The target was an ABM domain-containing protein from Actinomycetes.

Target sequence: MFALVVRFDLQDAAKAEGFDRLVAETVAGITRHEPGTLVYATHTVEGEPLARVFYEVYRDRSAFEEHERQPHTKHFLSERDNYVSSARVEFLTPTAAKGLPADG

Starting binder sequence: NEEEERKFRRRIRRQFRQFGIEVSEEQFERLVRFLIRLARENGLSLEEFNRNNPDAISEMREVLRENYEDMKELFGDYDDEAWFRKIIFIIV

Co-folded model of the target and the binder:
Amino acid sequence: MFALVVRFDLQDAAKAEGFDRLVAETVAGITRHEPGTLVYATHTVEGEPLARVFYEVYRDRSAFEEHERQPHTKHFLSERDNYVSSARVEFLTPTAAKGLPADG
Amino acid sequence: NEEEERKFRRRIRRQFRQFGIEVSEEQFERLVRFLIRLARENGLSLEEFNRNNPDAISEMREVLRENYEDMKELFGDYDDEAWFRKIIFIIV
């Protein structure tokens, strides 16, 4: 399994609303077309109206690369700078979990 | 051309700042020259990349993945796999 978390800080409230609409479209595409994307969960952050946290789990690195080649992902990436003021990414390896499928 | 290369350099520096990627000026210049060379060698348009063309962005990232080991050599001995993955992740 290959996993990552991304925190985005958005430029302002109007941009946050636009970002959420873009993300909803992206998640719809993921749901429809990406069997190798095991988790794609977006979150607001309590007390921080301009922050969003994404938790993503892929079957493997190849599935992550396939996600990046999808039209909905390419569109998201091409629009990202319009919304985001700063970001942080961490690449993760699951060590113990409930709710993730077993490898295999 | 020189104008598109200056736009590209500015864009990469902005992305590093947005993601808090700390590099020396020397490391940054080596990386930008490498990316420009890869674009030329693979027939990629910096102009289309600078215009946020989704396919141009995707192709740059794919070419960088294919040349991952050459990228790592710009920075001496291999030391931090996660750092290099972040570089690929942020190039948009």

Every structure and binding outcome described here came from computation rather than experiment.

## Candidate 1: Q15A and A82Q

Model output for Q15A with A82Q indicated impaired binding. In the binder's first helix, alanine gave up the marginal contact between Q15 and target D81. In its fifth helix, Q82 lay against target F91 and hydrogen-bonded to that residue's backbone. This gain apparently did not offset losses elsewhere, where binder P54 left target S78 and binder V92 left target L77 and R80. Neither mutation was kept.

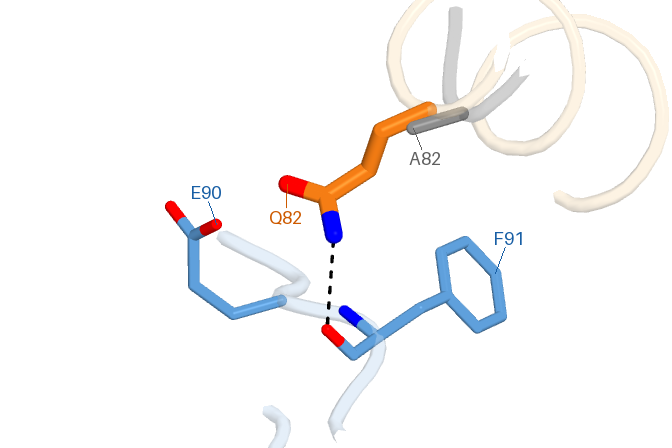
A82Q near target E90 and F91, with the old side chain in gray, the new one in orange and target residues in blue. Only one of the repeated predictions is pictured each time, with dashes for its possible hydrogen bonds; only those that persist from model to model count as bonds in the text.

## Candidate 2: Q15M and D55S

In the Q15M and D55S variant, predicted binding was far weaker than in the starting design, which remained the best so far. D55, in the binder's fourth helix, had formed a salt bridge with target K74 that uncharged serine could not reproduce. No reliable bound structure emerged, however, so neither mutation could be singled out.

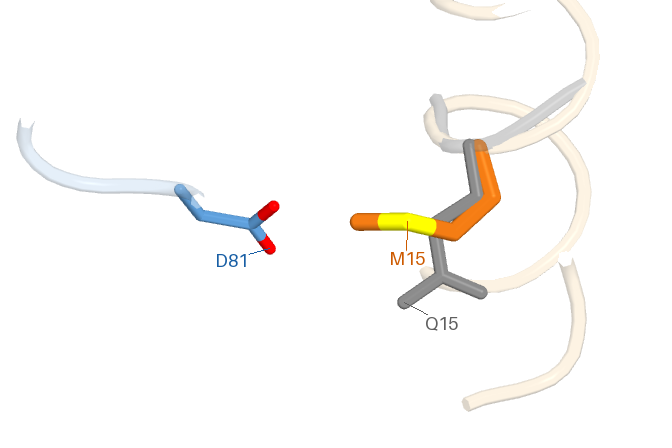
Q15M beside target D81.

## Candidate 3: I57Q and R85Y

Here I57Q and R85Y were examined, and together they enhanced predicted binding. R85, in the binder's fifth helix, had touched target F91 but also placed its positive charge beside target R61. Tyrosine removed that pairing, nestled among target F2, R61, F64, E65 and F91, and hydrogen-bonded to E65. A neutral ring with a polar tip plausibly suited this mixture of aromatic and charged residues. Q57 rested on target S78 as isoleucine had, although its contribution was not isolated. Both mutations were carried forward.

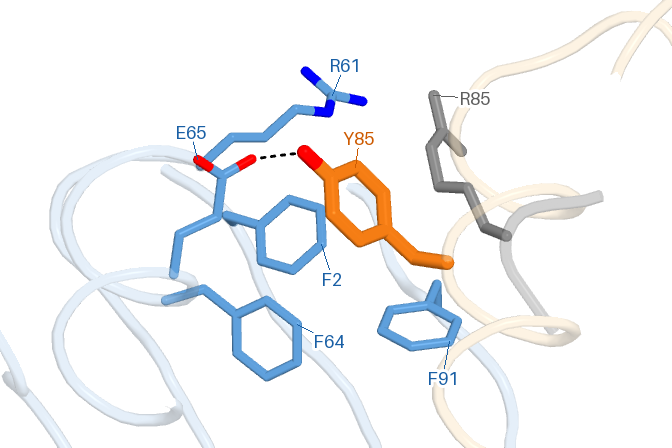
R85Y among target F2, R61, F64, E65 and F91.

## Candidate 4: K86R and F89I

When K86R and F89I were modeled, the complex was about as stable as that of the best design so far, and neither was adopted. In the binder's fifth helix, R86 traded the lysine's salt bridge with target E90 for a hydrogen bond to the backbone of target V89. I89 contacted target F64 and F91 instead of V6 and V89, while the backbone hydrogen bond to target R80 persisted. This hydrophobic site therefore appeared not to require a ring.

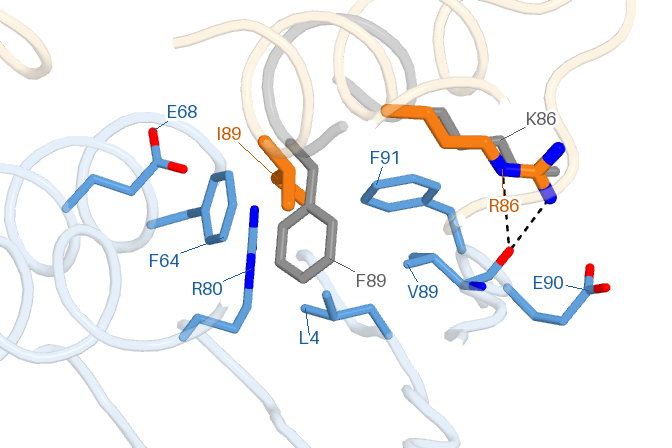
F89I and K86R with target L4, F64, E68, R80, V89, E90 and F91.

## Candidate 5: E81N and F89H

Model output for E81N with F89H pointed to severely impaired binding, and the pair was discarded. Binder E81, also in the fifth helix, had formed a salt bridge with target R61. Asparagine removed that charge, while histidine put a more polar ring where F89 had met target V6 and V89. Either might have been costly, but the binder could not be placed with enough certainty to tell.

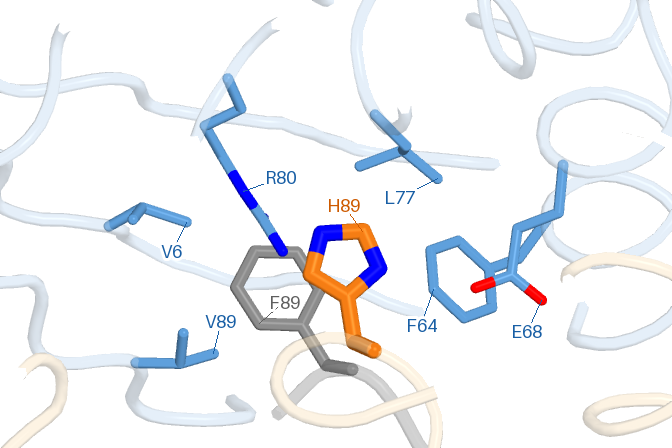
F89H near target V6, F64, E68, L77, R80 and V89.

## Candidate 6: R11P and A82I

In the R11P and A82I variant, the modeled association was weaker than in the best design so far, and both mutations were dropped. Binder R11 and A82 had only grazed target D81 and F91, respectively, and neither replacement made a lasting contact. Such small changes explained little, although proline, which lacks a backbone amide hydrogen, may have disturbed the first helix.

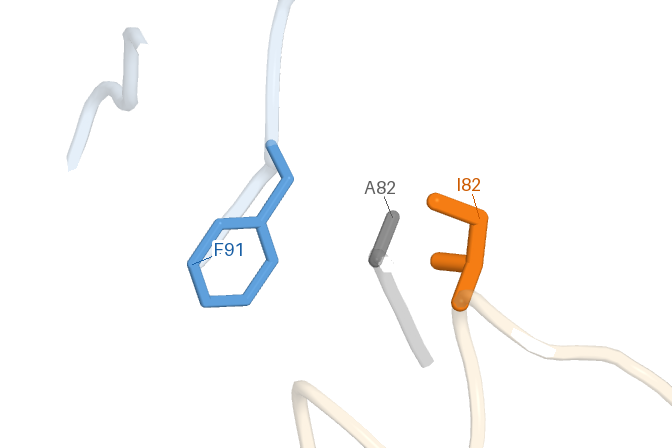
A82I near target F91.

## Candidate 7: E81G and K86R

Here E81G and K86R were examined. Predicted binding was essentially unaffected, so the best design so far stood. Glycine lost the salt bridge with target R61, whereas R86 retained the one with target E90 and hydrogen-bonded to the backbone of target V89. The salt bridge from binder E81 thus seemed dispensable, at least alongside R86.

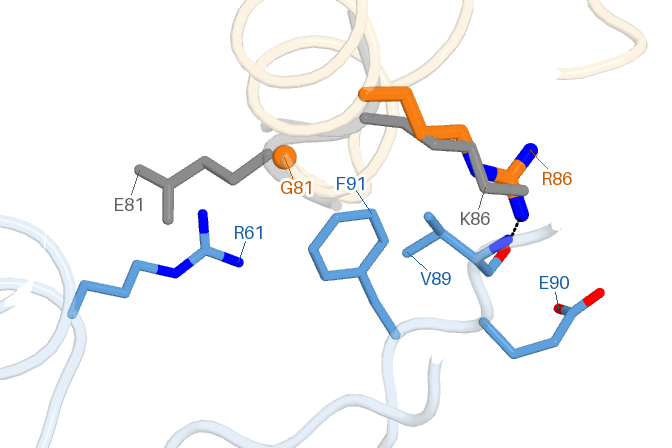
K86R and E81G with target R61, V89, E90 and F91.

## Candidate 8: R65F and E81N

When R65F and E81N were modeled, the complex was greatly destabilized, and neither was retained. R65, in the binder's fourth helix, had formed salt bridges with target E65 and E68, despite lying near target R69. Phenylalanine lay against target F64 and E65 but offered the acidic residues no counter-charge. N81 also lost contact with target R61. Since E81G had been tolerated, R65F was the likelier cause, though asparagine might have carried a cost of its own.

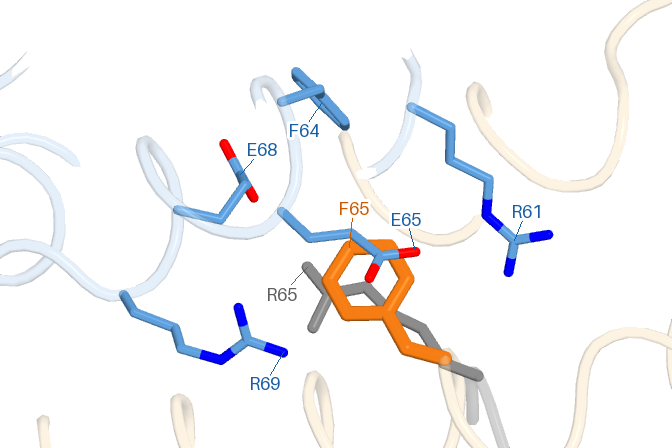
R65F with target R61, F64, E65, E68 and R69.

## Candidate 9: F19L and Y85K

Model output for F19L with Y85K showed sharply impaired binding, and both were rejected. In the binder's first helix, F19 had spanned target R80, A87 and V89, whereas the smaller leucine reached only A87. K85 kept contact with target F91 but lost the tyrosine's other interactions and returned a positive charge to the vicinity of target R61. Both lost aromatic packing and renewed repulsion probably contributed.

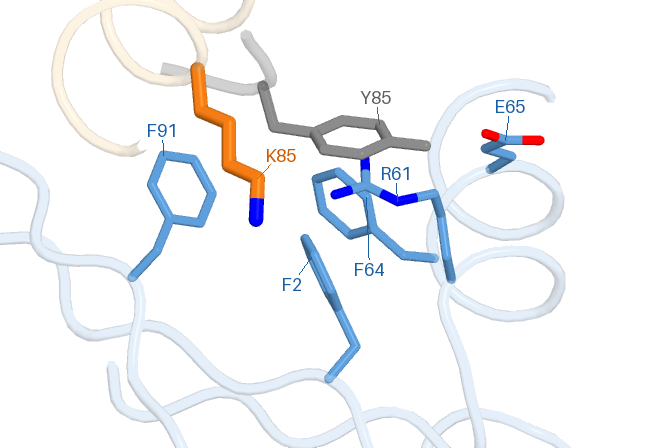
Y85K among target F2, R61, F64, E65 and F91.

## Candidate 10: E81A and F89W

In the E81A and F89W variant, computed binding was much weaker than in the best design so far, which was left unchanged. Alanine gave up the salt bridge with target R61. Tryptophan touched target V6, F8 and R80 but no longer V89. Salt bridges from binder R14 to target D81 and from binder E62 to target R69 also disappeared, suggesting that the bulky ring may have displaced the surrounding interface.

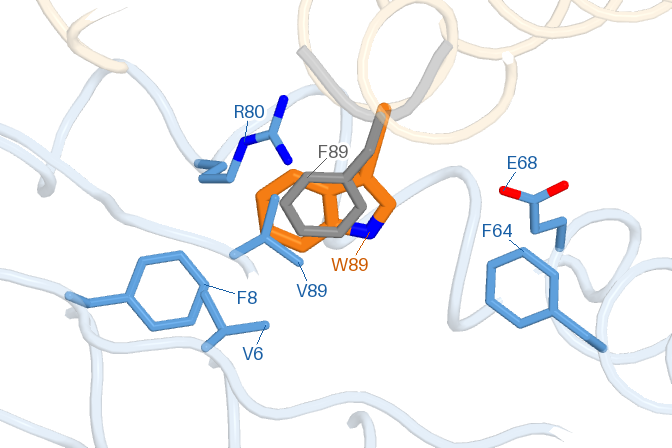
F89W with target V6, F8, F64, E68, R80 and V89.

## Candidate 11: Q15D and R65S

Here Q15D and R65S were examined. They greatly diminished predicted binding and were not kept. Binder Q15 had hydrogen-bonded to target D81 in the best design so far, and aspartate instead set two negative charges side by side. The short, neutral S65 lost the salt bridges with target E65 and E68. Both changes plausibly worsened the match to acidic parts of the target.

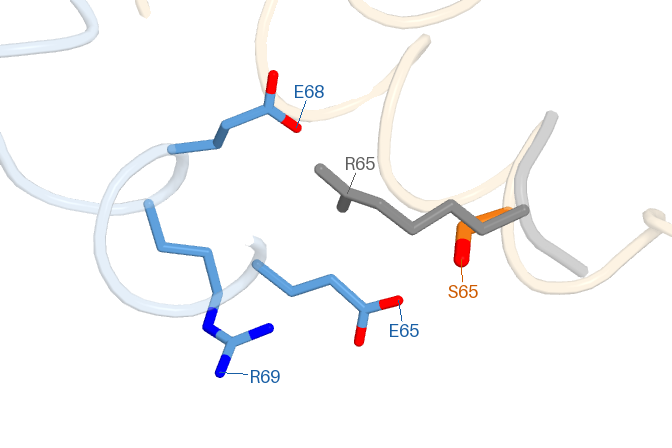
R65S near target E65, E68 and R69.

## Candidate 12: R61F and Y85K

When R61F and Y85K were modeled, the complex was severely destabilized, and the pair was set aside. Binder R61, in the fourth helix, had only brushed target E68, K74 and L77, whereas Y85 had been extensively engaged. No dependable binding geometry was obtained. The result echoed the earlier Y85K candidate, but an effect of R61F could not be excluded.

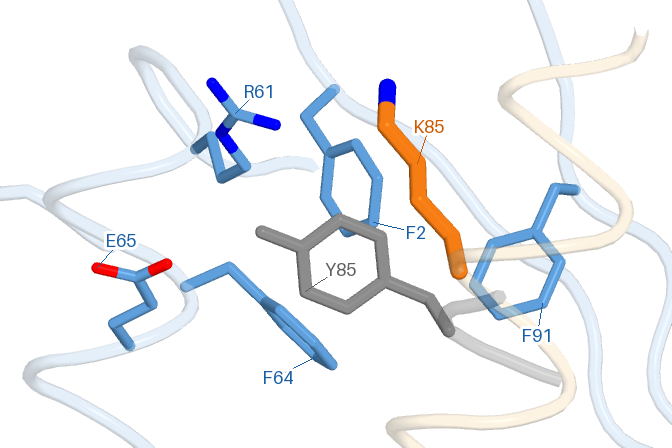
Y85K with target F2, R61, F64, E65 and F91.

## Candidate 13: Q18K and F89Y

Model output for Q18K with F89Y indicated improved binding. In the binder's first helix, K18 preserved the hydrogen bonds to the backbones of target V84 and A87, and added a salt bridge and a hydrogen bond to the backbone at target D81. Y89 retained the contacts with target V6 and V89, extended to F91, and made a further hydrogen bond to target R80. Tyrosine apparently supplied a polar partner without sacrificing hydrophobic packing. The credit could not be divided, and both mutations were carried forward.

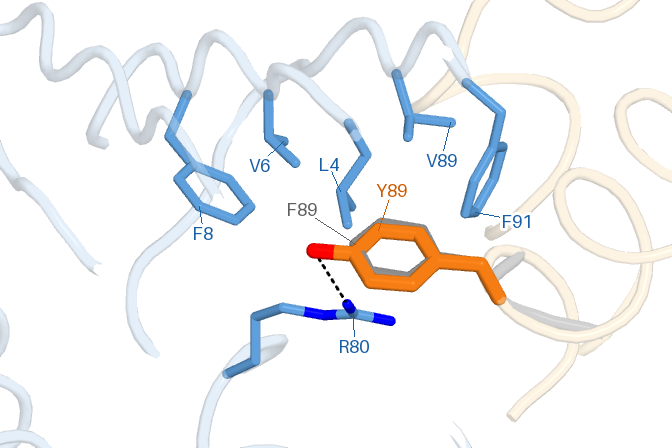
F89Y with target L4, V6, F8, R80, V89 and F91.

## Candidate 14: R10E and Q15K

In the R10E and Q15K variant, predicted binding was about as strong as in the best design so far, so neither was adopted. K15 replaced the hydrogen bond to target D81 with a salt bridge, but also approached the positively charged target R80, which may have offset the gain. Binder position 10 made no persistent contact before or after.

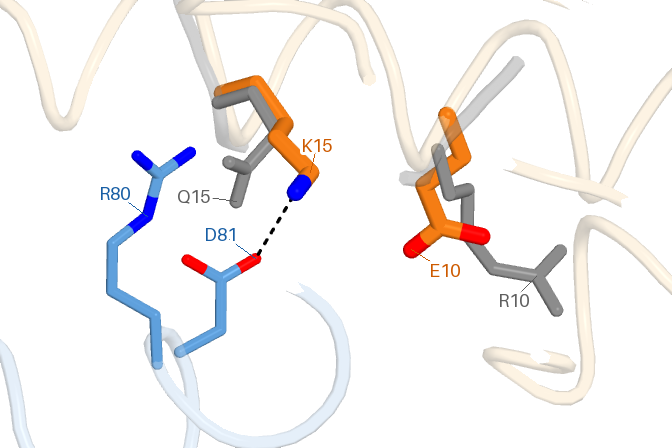
Q15K and R10E with target R80 and D81.

## Candidate 15: F8L and Q15K

Here F8L and Q15K were examined, and they enhanced predicted binding. K15 again formed a salt bridge with target D81 near R80, this time also lying closely against D81, while binder K18 lost its bridge to that residue. Binder I90 gained contact with target V89. Position 8, in the binder's first helix, did not engage the target with either side chain, so the contacts did not fully explain the difference from the preceding candidate. Both mutations were carried forward.

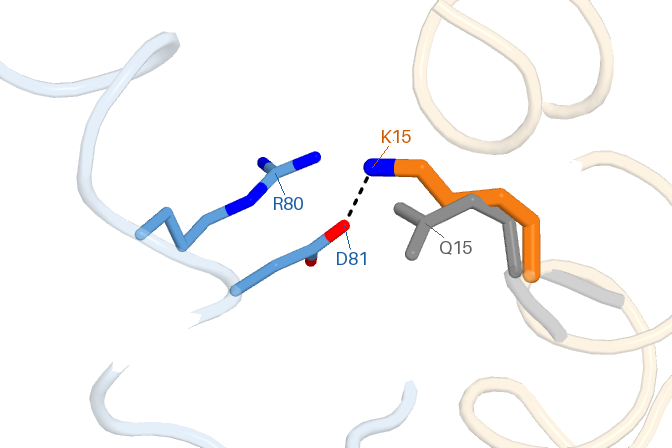
Q15K beside target R80 and D81.

## Candidate 16: R14S and K86M

When R14S and K86M were modeled, the complex was strongly destabilized, and both were rejected. Binder R14 had no stable target contact by this stage, and serine made none. Methionine preserved the packing against target V89 and F91 but lost the salt bridge with E90 and the hydrogen bond to the V89 backbone. Because arginine had been tolerated at position 86, a positively charged hydrogen-bond donor seemed important there, although R14S may have acted indirectly.

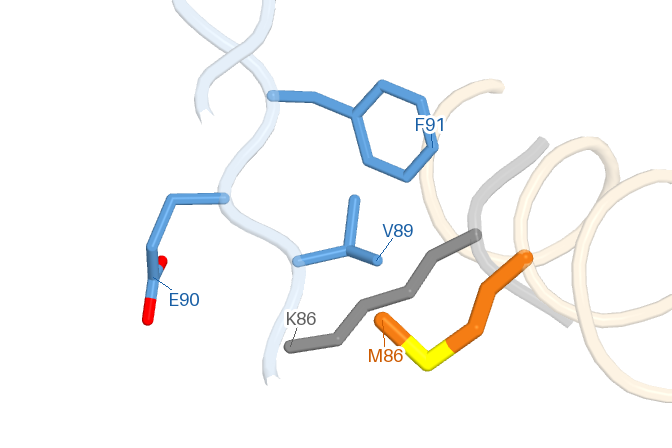
K86M with target V89, E90 and F91.

## The best design and the target's preferences

The best design overall was candidate 15, which carried F8L, Q15K, Q18K, I57Q, R85Y and F89Y and was predicted to bind far better than the starting design.

Final binder sequence: NEEEERKLRRRIRRKFRKFGIEVSEEQFERLVRFLIRLARENGLSLEEFNRNNPDAQSEMREVLRENYEDMKELFGDYDDEAWFYKIIYIIV

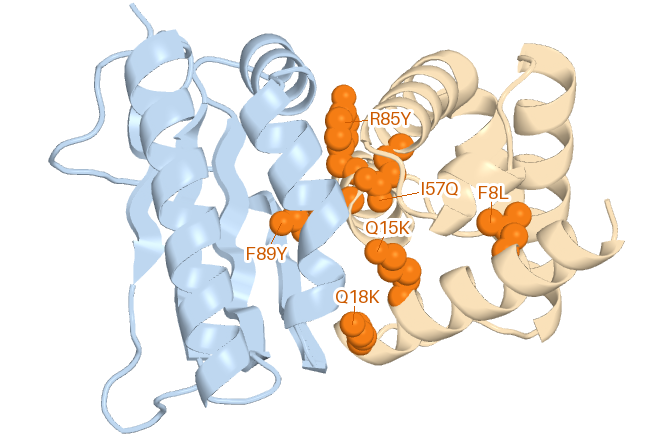
The final complex, with the target in pale blue, the binder in pale orange and side chains that differ from the start as orange spheres.

The predictions favored hydrophobic coverage of the target's strands, bordered by complementary charges, although paired mutations left individual roles as inferences. Tyrosine suited binder position 85, against target F2 and F91 with hydrogen bonds to R61 and E65, and position 89, against target L4, V6, V89 and F91 with a hydrogen bond to R80. Binder F19 covered target A87 and V89, while K18 hydrogen-bonded to the target backbone. Positive side chains were favored at binder position 15 for target D81, position 65 for target E65 and E68, and position 86 for target E90. Binder D55 and E62 paired with target K74 and R69, whereas the salt bridge from binder E81 appeared less essential.

The predictions disfavored designs with a positive charge at binder position 85, an acidic residue at 15, a neutral residue at 65 or 86, leucine at 19, histidine or tryptophan at 89, or proline within the first helix.